# Editing an antibody against LYR motif-containing protein 2

The target was LYR motif-containing protein 2 from Petrosaviidae, possibly a single domain of it: MVRYLDLQGFIVRARVLKLYRQALRTARRAPTHARDELRQTMRQEIEKNRYCDDKQKIRFLISEGLQRLKGLDEMLDMTGHS

The starting antibody Fv, numbered sequentially along each chain (H: heavy, L: light; target residues unprefixed), was: VH: QVQLVQSGAEVKKPGSSVKVSCKASGGSISSSAISWVRQAPGQGLEWMGWINPKRGKLNYAQKFQGRVIITADESSNTAYMELNSLKSEDTAVYYCAKGLLYDAEDGGKRRSEITTIWGQGTMVTVSS VL: DIVLTQTPLSLPVSLGDQASISCRSSQSVKSLFGITLFHWYLQKPGQSPKLLIYKVSNRASGVPDRFSGSGSGTDFTLKISRVEAEDLGVYFCSQFPGSTDWTFGAGTKLELK

This is the structural model for those sequences.
């Protein structure tokens, strides 16, 4: 299936991929099982929204995802692996 | 097991400062962030801030910004909380706490688990 | 900032009763990729708080199955199916929303009638 993207659609898609890569890097800080659970949830979130073409909604979802990623990073700072 | 042992009770005058210590044993002070939480007599719990020495991160609750200094010394395995410009409202038990996220096994099945380790508390009394 | 409002503040019971404690958040407690940092603590007189329930509904190690936690969004509940003497004390809800502040409810004192 071919999806047609204008310039704004291409920029938004690139931002989603950047966010996803950052989320995977952050998840690597977790212990192995918690890491697998986090990655599975991250993948599910991407799949749930993969056909969304509302650019304003996608921008909102990116902003929300960045807030959640900051929160995950802080949670990992507050907890450690023993 | 990680244990947190705090310094002893203190009596202070208004306007002075207090520095409470929190020493870890059975594990490293830097394995995760160390939070400070206080509890006024008969009252609830109030978070003050945390430090993560390993990550070089520090965060203060807005209420205490400018009055609290949280530090850690990895060589002595000890965290410190200093509260300045004491008022009678600062009379409380001060706790240090550490959170841990880890993998656990239960009957061969892996799961993630969270736990929290608390120090015994340090009573600070501010009286004129 | 998030405010956690516990009800009731005092809960008198007889041993063997069911007890229910509510905690309401001023803002939705969001999941961090499937991890909801909403917890319950029990504090007995003269002791530090002890973790009772983590991530909304998971019992900490050594916590009996008569304790259960539930909820989502803004509304969370702790239930004790049959209260025993060792359950008496003050219960606190807490949340860590992925911002800087660790927030606690004011507490619910579980006490004998």

All structures and binding effects described here came from computer prediction, not from experiments.

## The heavy-chain loops and their neighbours

Step 1 made H:R110H/L:L37Y, and predicted binding was reduced. In the baseline, H:R110 lay against H33 and hydrogen-bonded to it through its backbone, while L:L37 touched M75. The variant could not be placed reliably. Histidine's shorter reach or tyrosine's bulk may have been responsible.

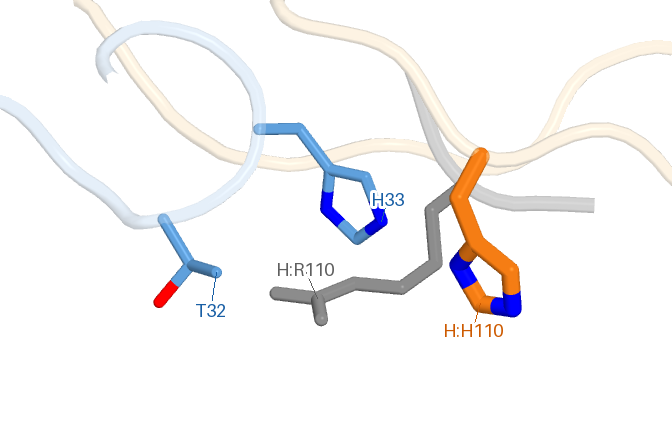
H:R110H near T32 and H33, with the old side chain in gray, the new one in orange and target residues in blue. Only one of the repeated predictions is pictured each time, with dashes for its possible hydrogen bonds; the description keeps to bonds found in a majority of the models.

Step 2, H:A33R/H:N52H, also reduced predicted binding. H:A33 had rested on M78, and both original residues had hydrogen-bonded to the backbone of D77. No trustworthy complex emerged. Arginine may have crowded the space that alanine occupied, though the histidine could equally have disturbed the fit.

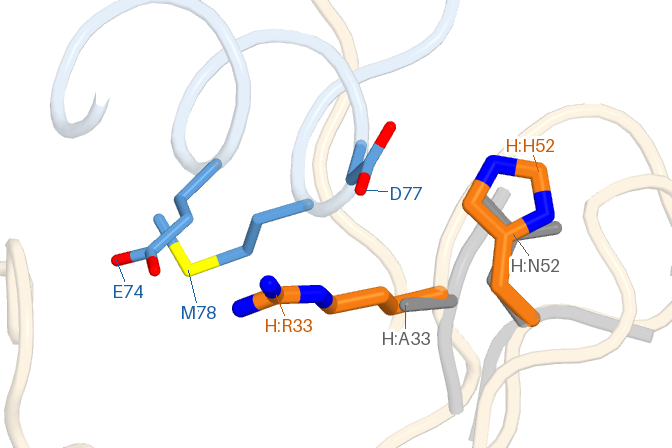
H:A33R/H:N52H beside E74, D77 and M78.

With H:L101F in step 3, predicted binding improved. Leucine had touched P31, M75 and T79. Phenylalanine kept these and reached A34 and L76, suggesting that its ring filled this largely nonpolar patch more completely. It and H:G99 both gained backbone hydrogen bonds with G80. H:A33 lost its bond to D77, and H:K57 lost its salt bridge with D73 and its packing against D77. This design became the baseline.

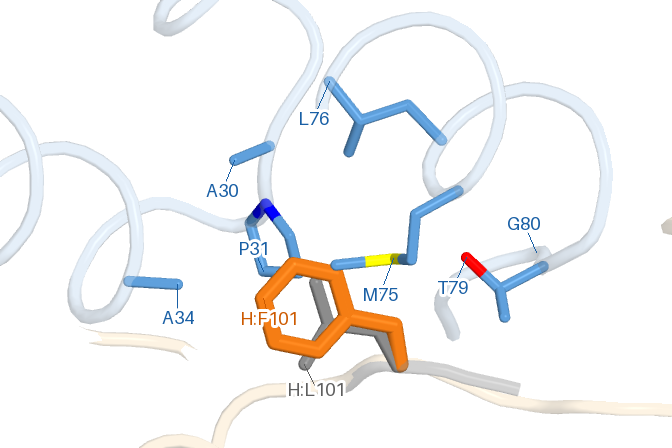
H:L101F among P31, A34, M75, L76, T79 and G80.

## The light-chain loops and the target's C-terminal helix

Step 4 introduced L:L32D, which sharply reduced predicted binding. Leucine had nestled against R68, G71 and L72, whereas the aspartate variant had no dependable pose. An acid might seem a good partner for R68, but this spot probably needed a nonpolar surface against the helix.

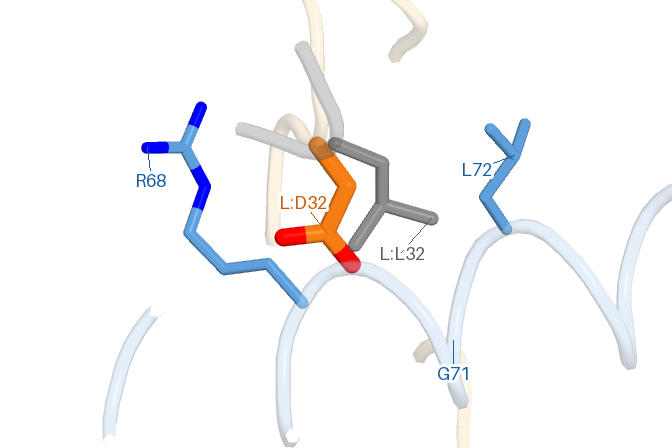
L:L32D beside R68, G71 and L72.

Predicted binding was also greatly reduced by H:S112Q/L:S99L in step 5. H:S112 had sat against A34, and the backbone of L:S99 had hydrogen-bonded to E74. Both replacements were larger, so crowding was plausible, but the binding geometry was too uncertain to show it at either site.

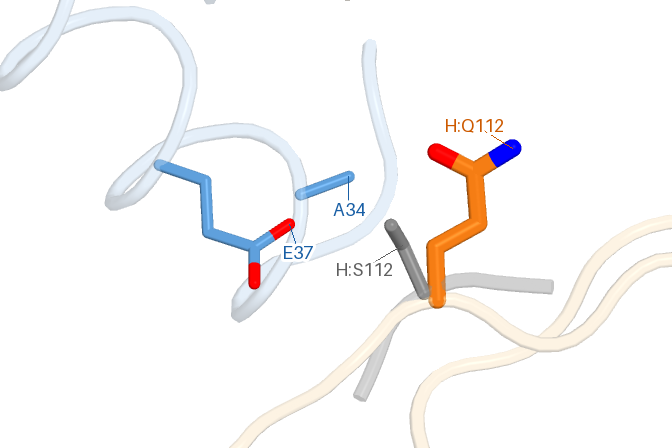
H:S112Q near A34 and E37, with the variant laid onto the baseline's pose.

Step 6, L:F96L, left predicted binding essentially unchanged. Phenylalanine had touched M78 and T79, and leucine kept only M78. The backbone of L:F33 gained a hydrogen bond to T41, while H:G99 lost its bond with G80. The aromatic ring seemed dispensable here, but the edit offered no advantage and was not kept.

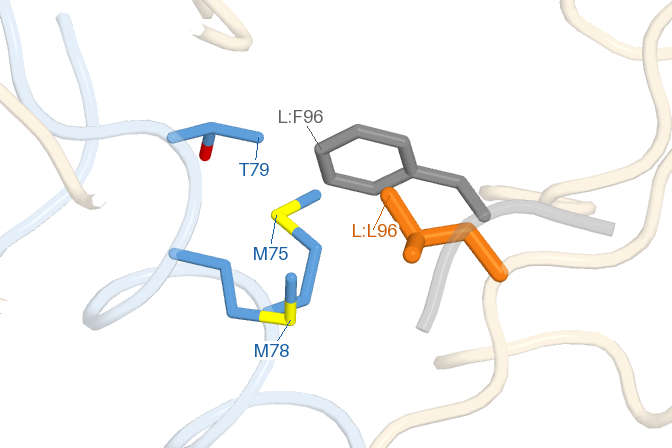
L:F96L near M75, M78 and T79.

## The heavy chain around T79 and H33

In step 7, H:S32T/L:S99E greatly reduced predicted binding. The original serines had contacted T79 and E74, respectively, and the model could not settle on an arrangement for the variant. Threonine added a methyl group beside T79, and glutamate may have been repelled by E74. Their effects could not be separated.

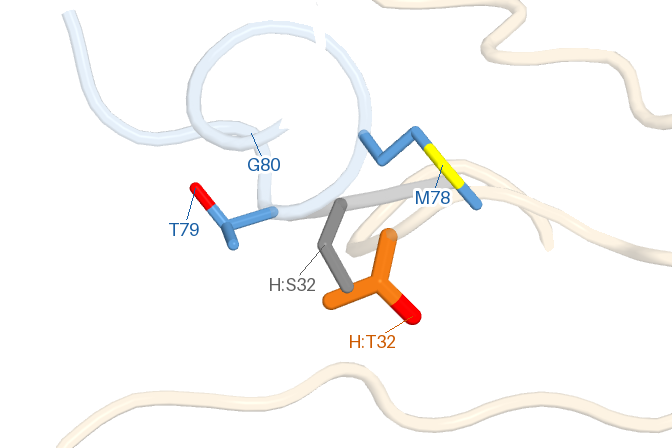
H:S32T beside M78, T79 and G80.

Step 8 tried H:F101V, and predicted binding was much reduced. The ring had spanned P31, A34, M75, L76 and T79, and with valine no credible complex was found. Although still hydrophobic, valine was probably too short to bridge these two stretches of the target.

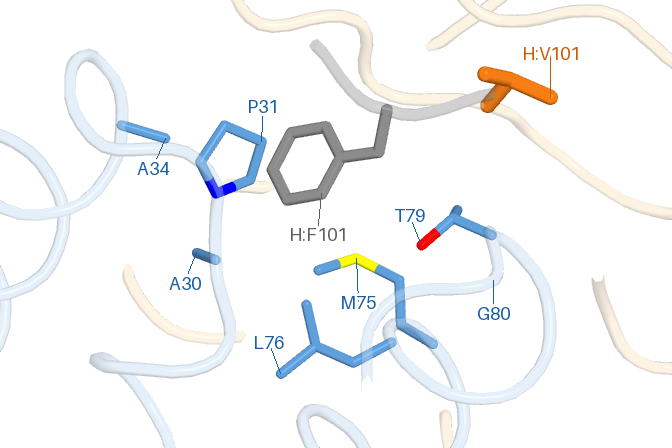
H:F101V among P31, A34, M75, L76 and T79.

A large reduction in predicted binding followed H:S32E in step 9. Serine had fitted against T79, but the glutamate variant's placement was unresolved. This edit stood alone, so it showed that the position itself was sensitive, perhaps because it had little room for a longer, charged side chain.

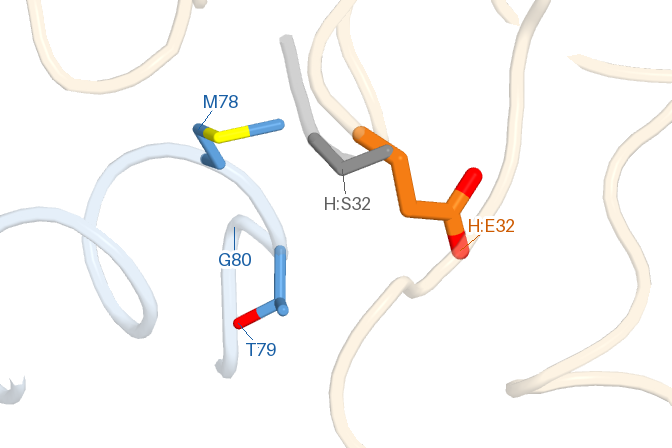
H:S32E beside M78, T79 and G80.

Step 10 combined H:R110E/H:S112R and strongly reduced predicted binding. The pair reversed the charge beside H33 and put a long, basic side chain where serine had met A34. With no reliable pose, the cause stayed open. Both positions had now been edited in different unfavorable pairs, but never alone.

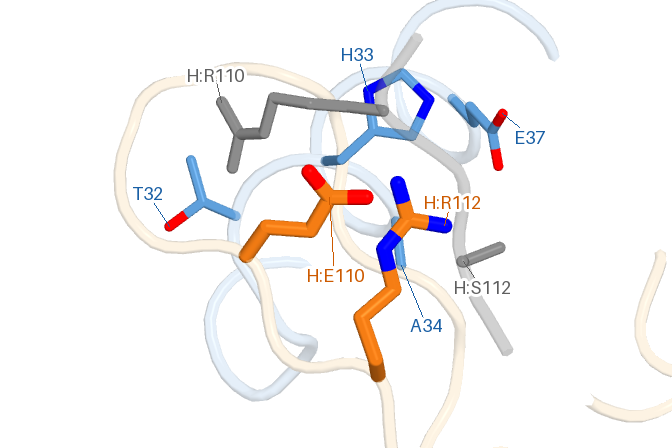
H:R110E/H:S112R near T32, H33, A34 and E37, with the variant laid onto the baseline's pose.

H:F101T, in step 11, left predicted binding far reduced as well. Phenylalanine's broad contact from P31 across to T79 gave way to an uncertain complex. Threonine is about the size of valine but polar, so their shared outcome pointed to a short, branched shape as the problem, more than to polarity.

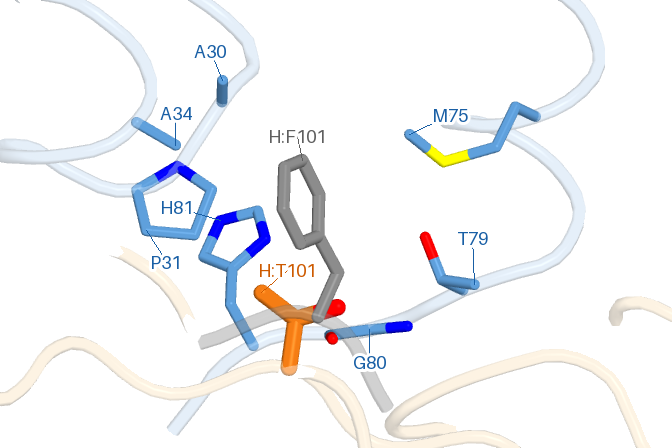
H:F101T near P31, A34, M75 and T79, with the variant laid onto the baseline's pose.

## The CDR3 loops, from M78 to H33

After L:G98N in step 12, predicted binding was about unchanged. Glycine had only grazed G71 and E74, and asparagine extended that light contact to M75 and M78. New hydrogen bonds joined H:A33 to M78, H:F101 to H81 and L:S99 to E74, while the heavy chain's backbone bonds with G80 disappeared. The exchange apparently evened out, and the baseline stayed.

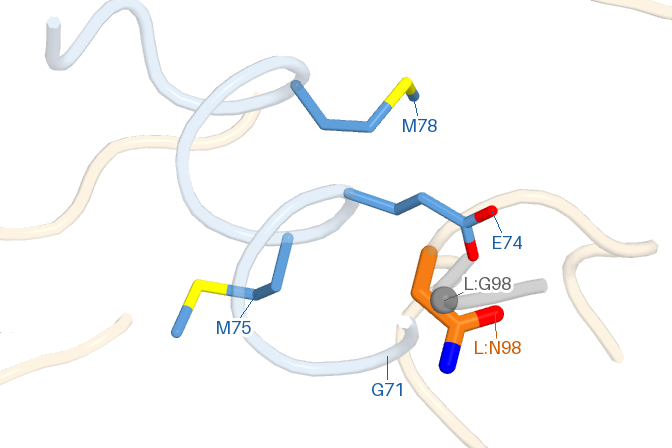
L:G98N near G71, E74, M75 and M78.

Step 13 made H:G99M, which improved predicted binding. Glycine's backbone bond with G80 was lost, methionine brushed M78 and T79, and H:A33 gained a backbone bond with M78. The flexible, nonpolar side chain may have filled spare room, although such faint contacts did not fully explain the gain. The edit joined the baseline.

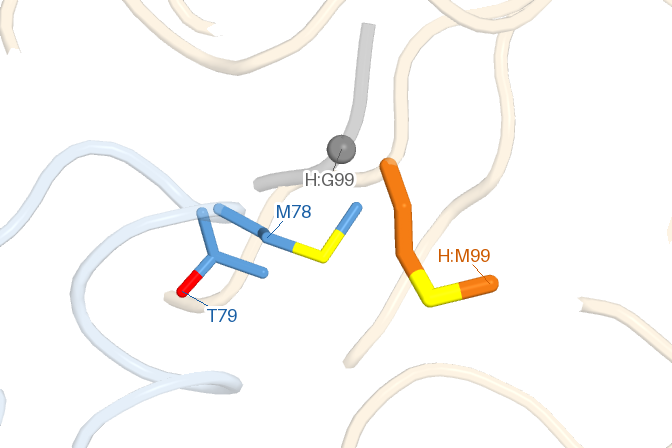
H:G99M beside M78 and T79.

Predicted binding improved with H:D103N/H:R111Y in step 14. Like aspartate, H:N103 touched P31 and H33 and hydrogen-bonded to the backbone of T32 and H33. It traded packing on T32 for a further hydrogen bond to that residue, plausibly because an amide can donate as well as accept. H:R111 had scarcely met H33, whereas H:Y111 bonded to it through its backbone, as did H:A104. Farther away, L:K30 gained a hydrogen bond to Q67 and L:I35 reached M75. Both edits were carried forward, and neither could be credited alone.

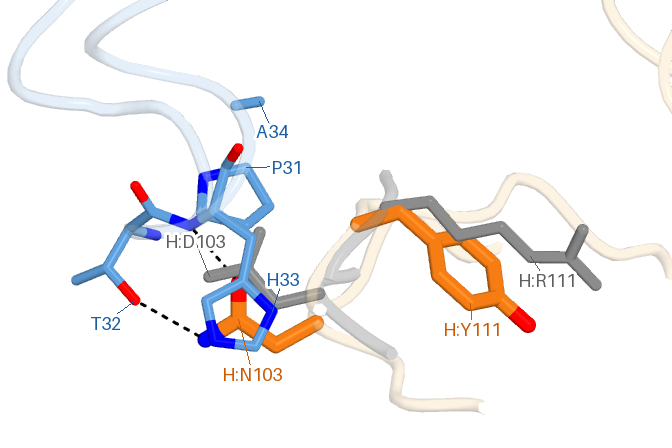
H:D103N/H:R111Y around P31, T32, H33 and A34.

Step 15 restored leucine with H:F101L, and predicted binding was reduced. Leucine kept the contacts with P31, A34, M75, T79 and H81 but fell short of L76. L:L32 also lost L72, and L:P97 lost M78. New hydrogen bonds from H:S112 to E37 and from L:F33 to T41 apparently did not compensate. As in step 3, the ring's greater reach seemed to matter, and phenylalanine stayed.

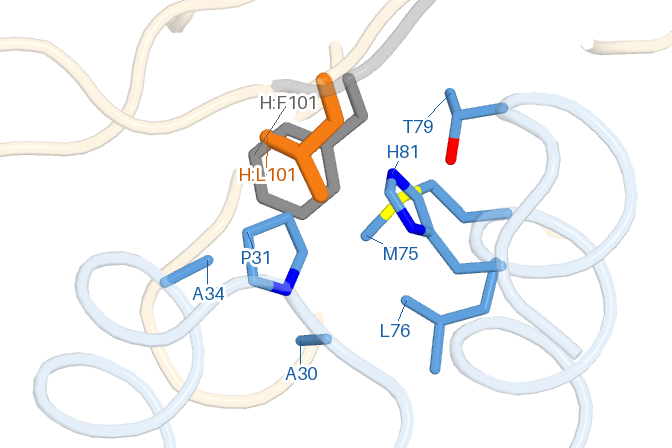
H:F101L among P31, A34, M75, L76, T79 and H81.

## The interface as a whole

The best design came from step 14 and carried H:G99M/H:L101F/H:D103N/H:R111Y, all in CDR-H3. Its predicted binding was greatly improved over the start, with moderate confidence in the modelled interface.

Its sequence was: VH: QVQLVQSGAEVKKPGSSVKVSCKASGGSISSSAISWVRQAPGQGLEWMGWINPKRGKLNYAQKFQGRVIITADESSNTAYMELNSLKSEDTAVYYCAKMLFYNAEDGGKRYSEITTIWGQGTMVTVSS VL: DIVLTQTPLSLPVSLGDQASISCRSSQSVKSLFGITLFHWYLQKPGQSPKLLIYKVSNRASGVPDRFSGSGSGTDFTLKISRVEAEDLGVYFCSQFPGSTDWTFGAGTKLELK

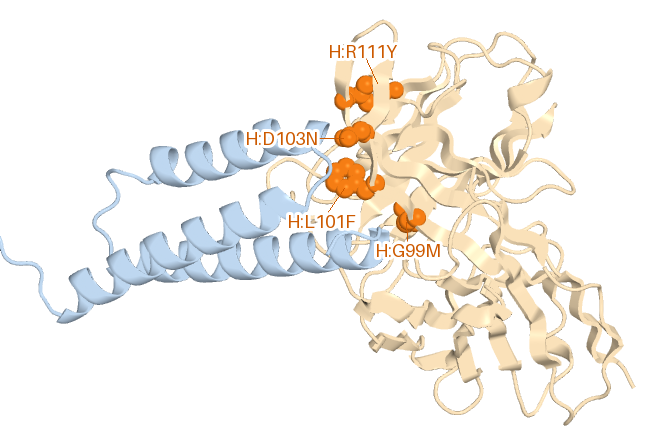
The final complex, with the target in pale blue, the binder in pale orange and side chains that differ from the start as orange spheres.

The predictions favored a large hydrophobic side chain at H:101, spanning P31, A34, M75, L76 and T79. Phenylalanine did best, leucine less well, and valine and threonine far worse. They also favored methionine over glycine at H:99 beside T79 and, as a pair, H:N103 and H:Y111 hydrogen-bonding around T32 and H33.

On the light chain, the modelled interface rested on nonpolar contacts from L:L32, L:F33, L:I35 and L:L37 with L38, M42, L72 and M75, while L:96 accepted either phenylalanine or leucine against M78. Salt bridges from H:R55 and H:K57 to D77, and from L:K30 to E64, were present at both start and finish, but these positions were never edited.

The clearest things to avoid were short, branched side chains at H:101, aspartate at L:32 and glutamate at H:32. More tentatively, because the evidence came only from paired edits, the predictions favored keeping H:33, H:112 and L:99 small and leaving H:N52, H:R110 and L:L37 in place.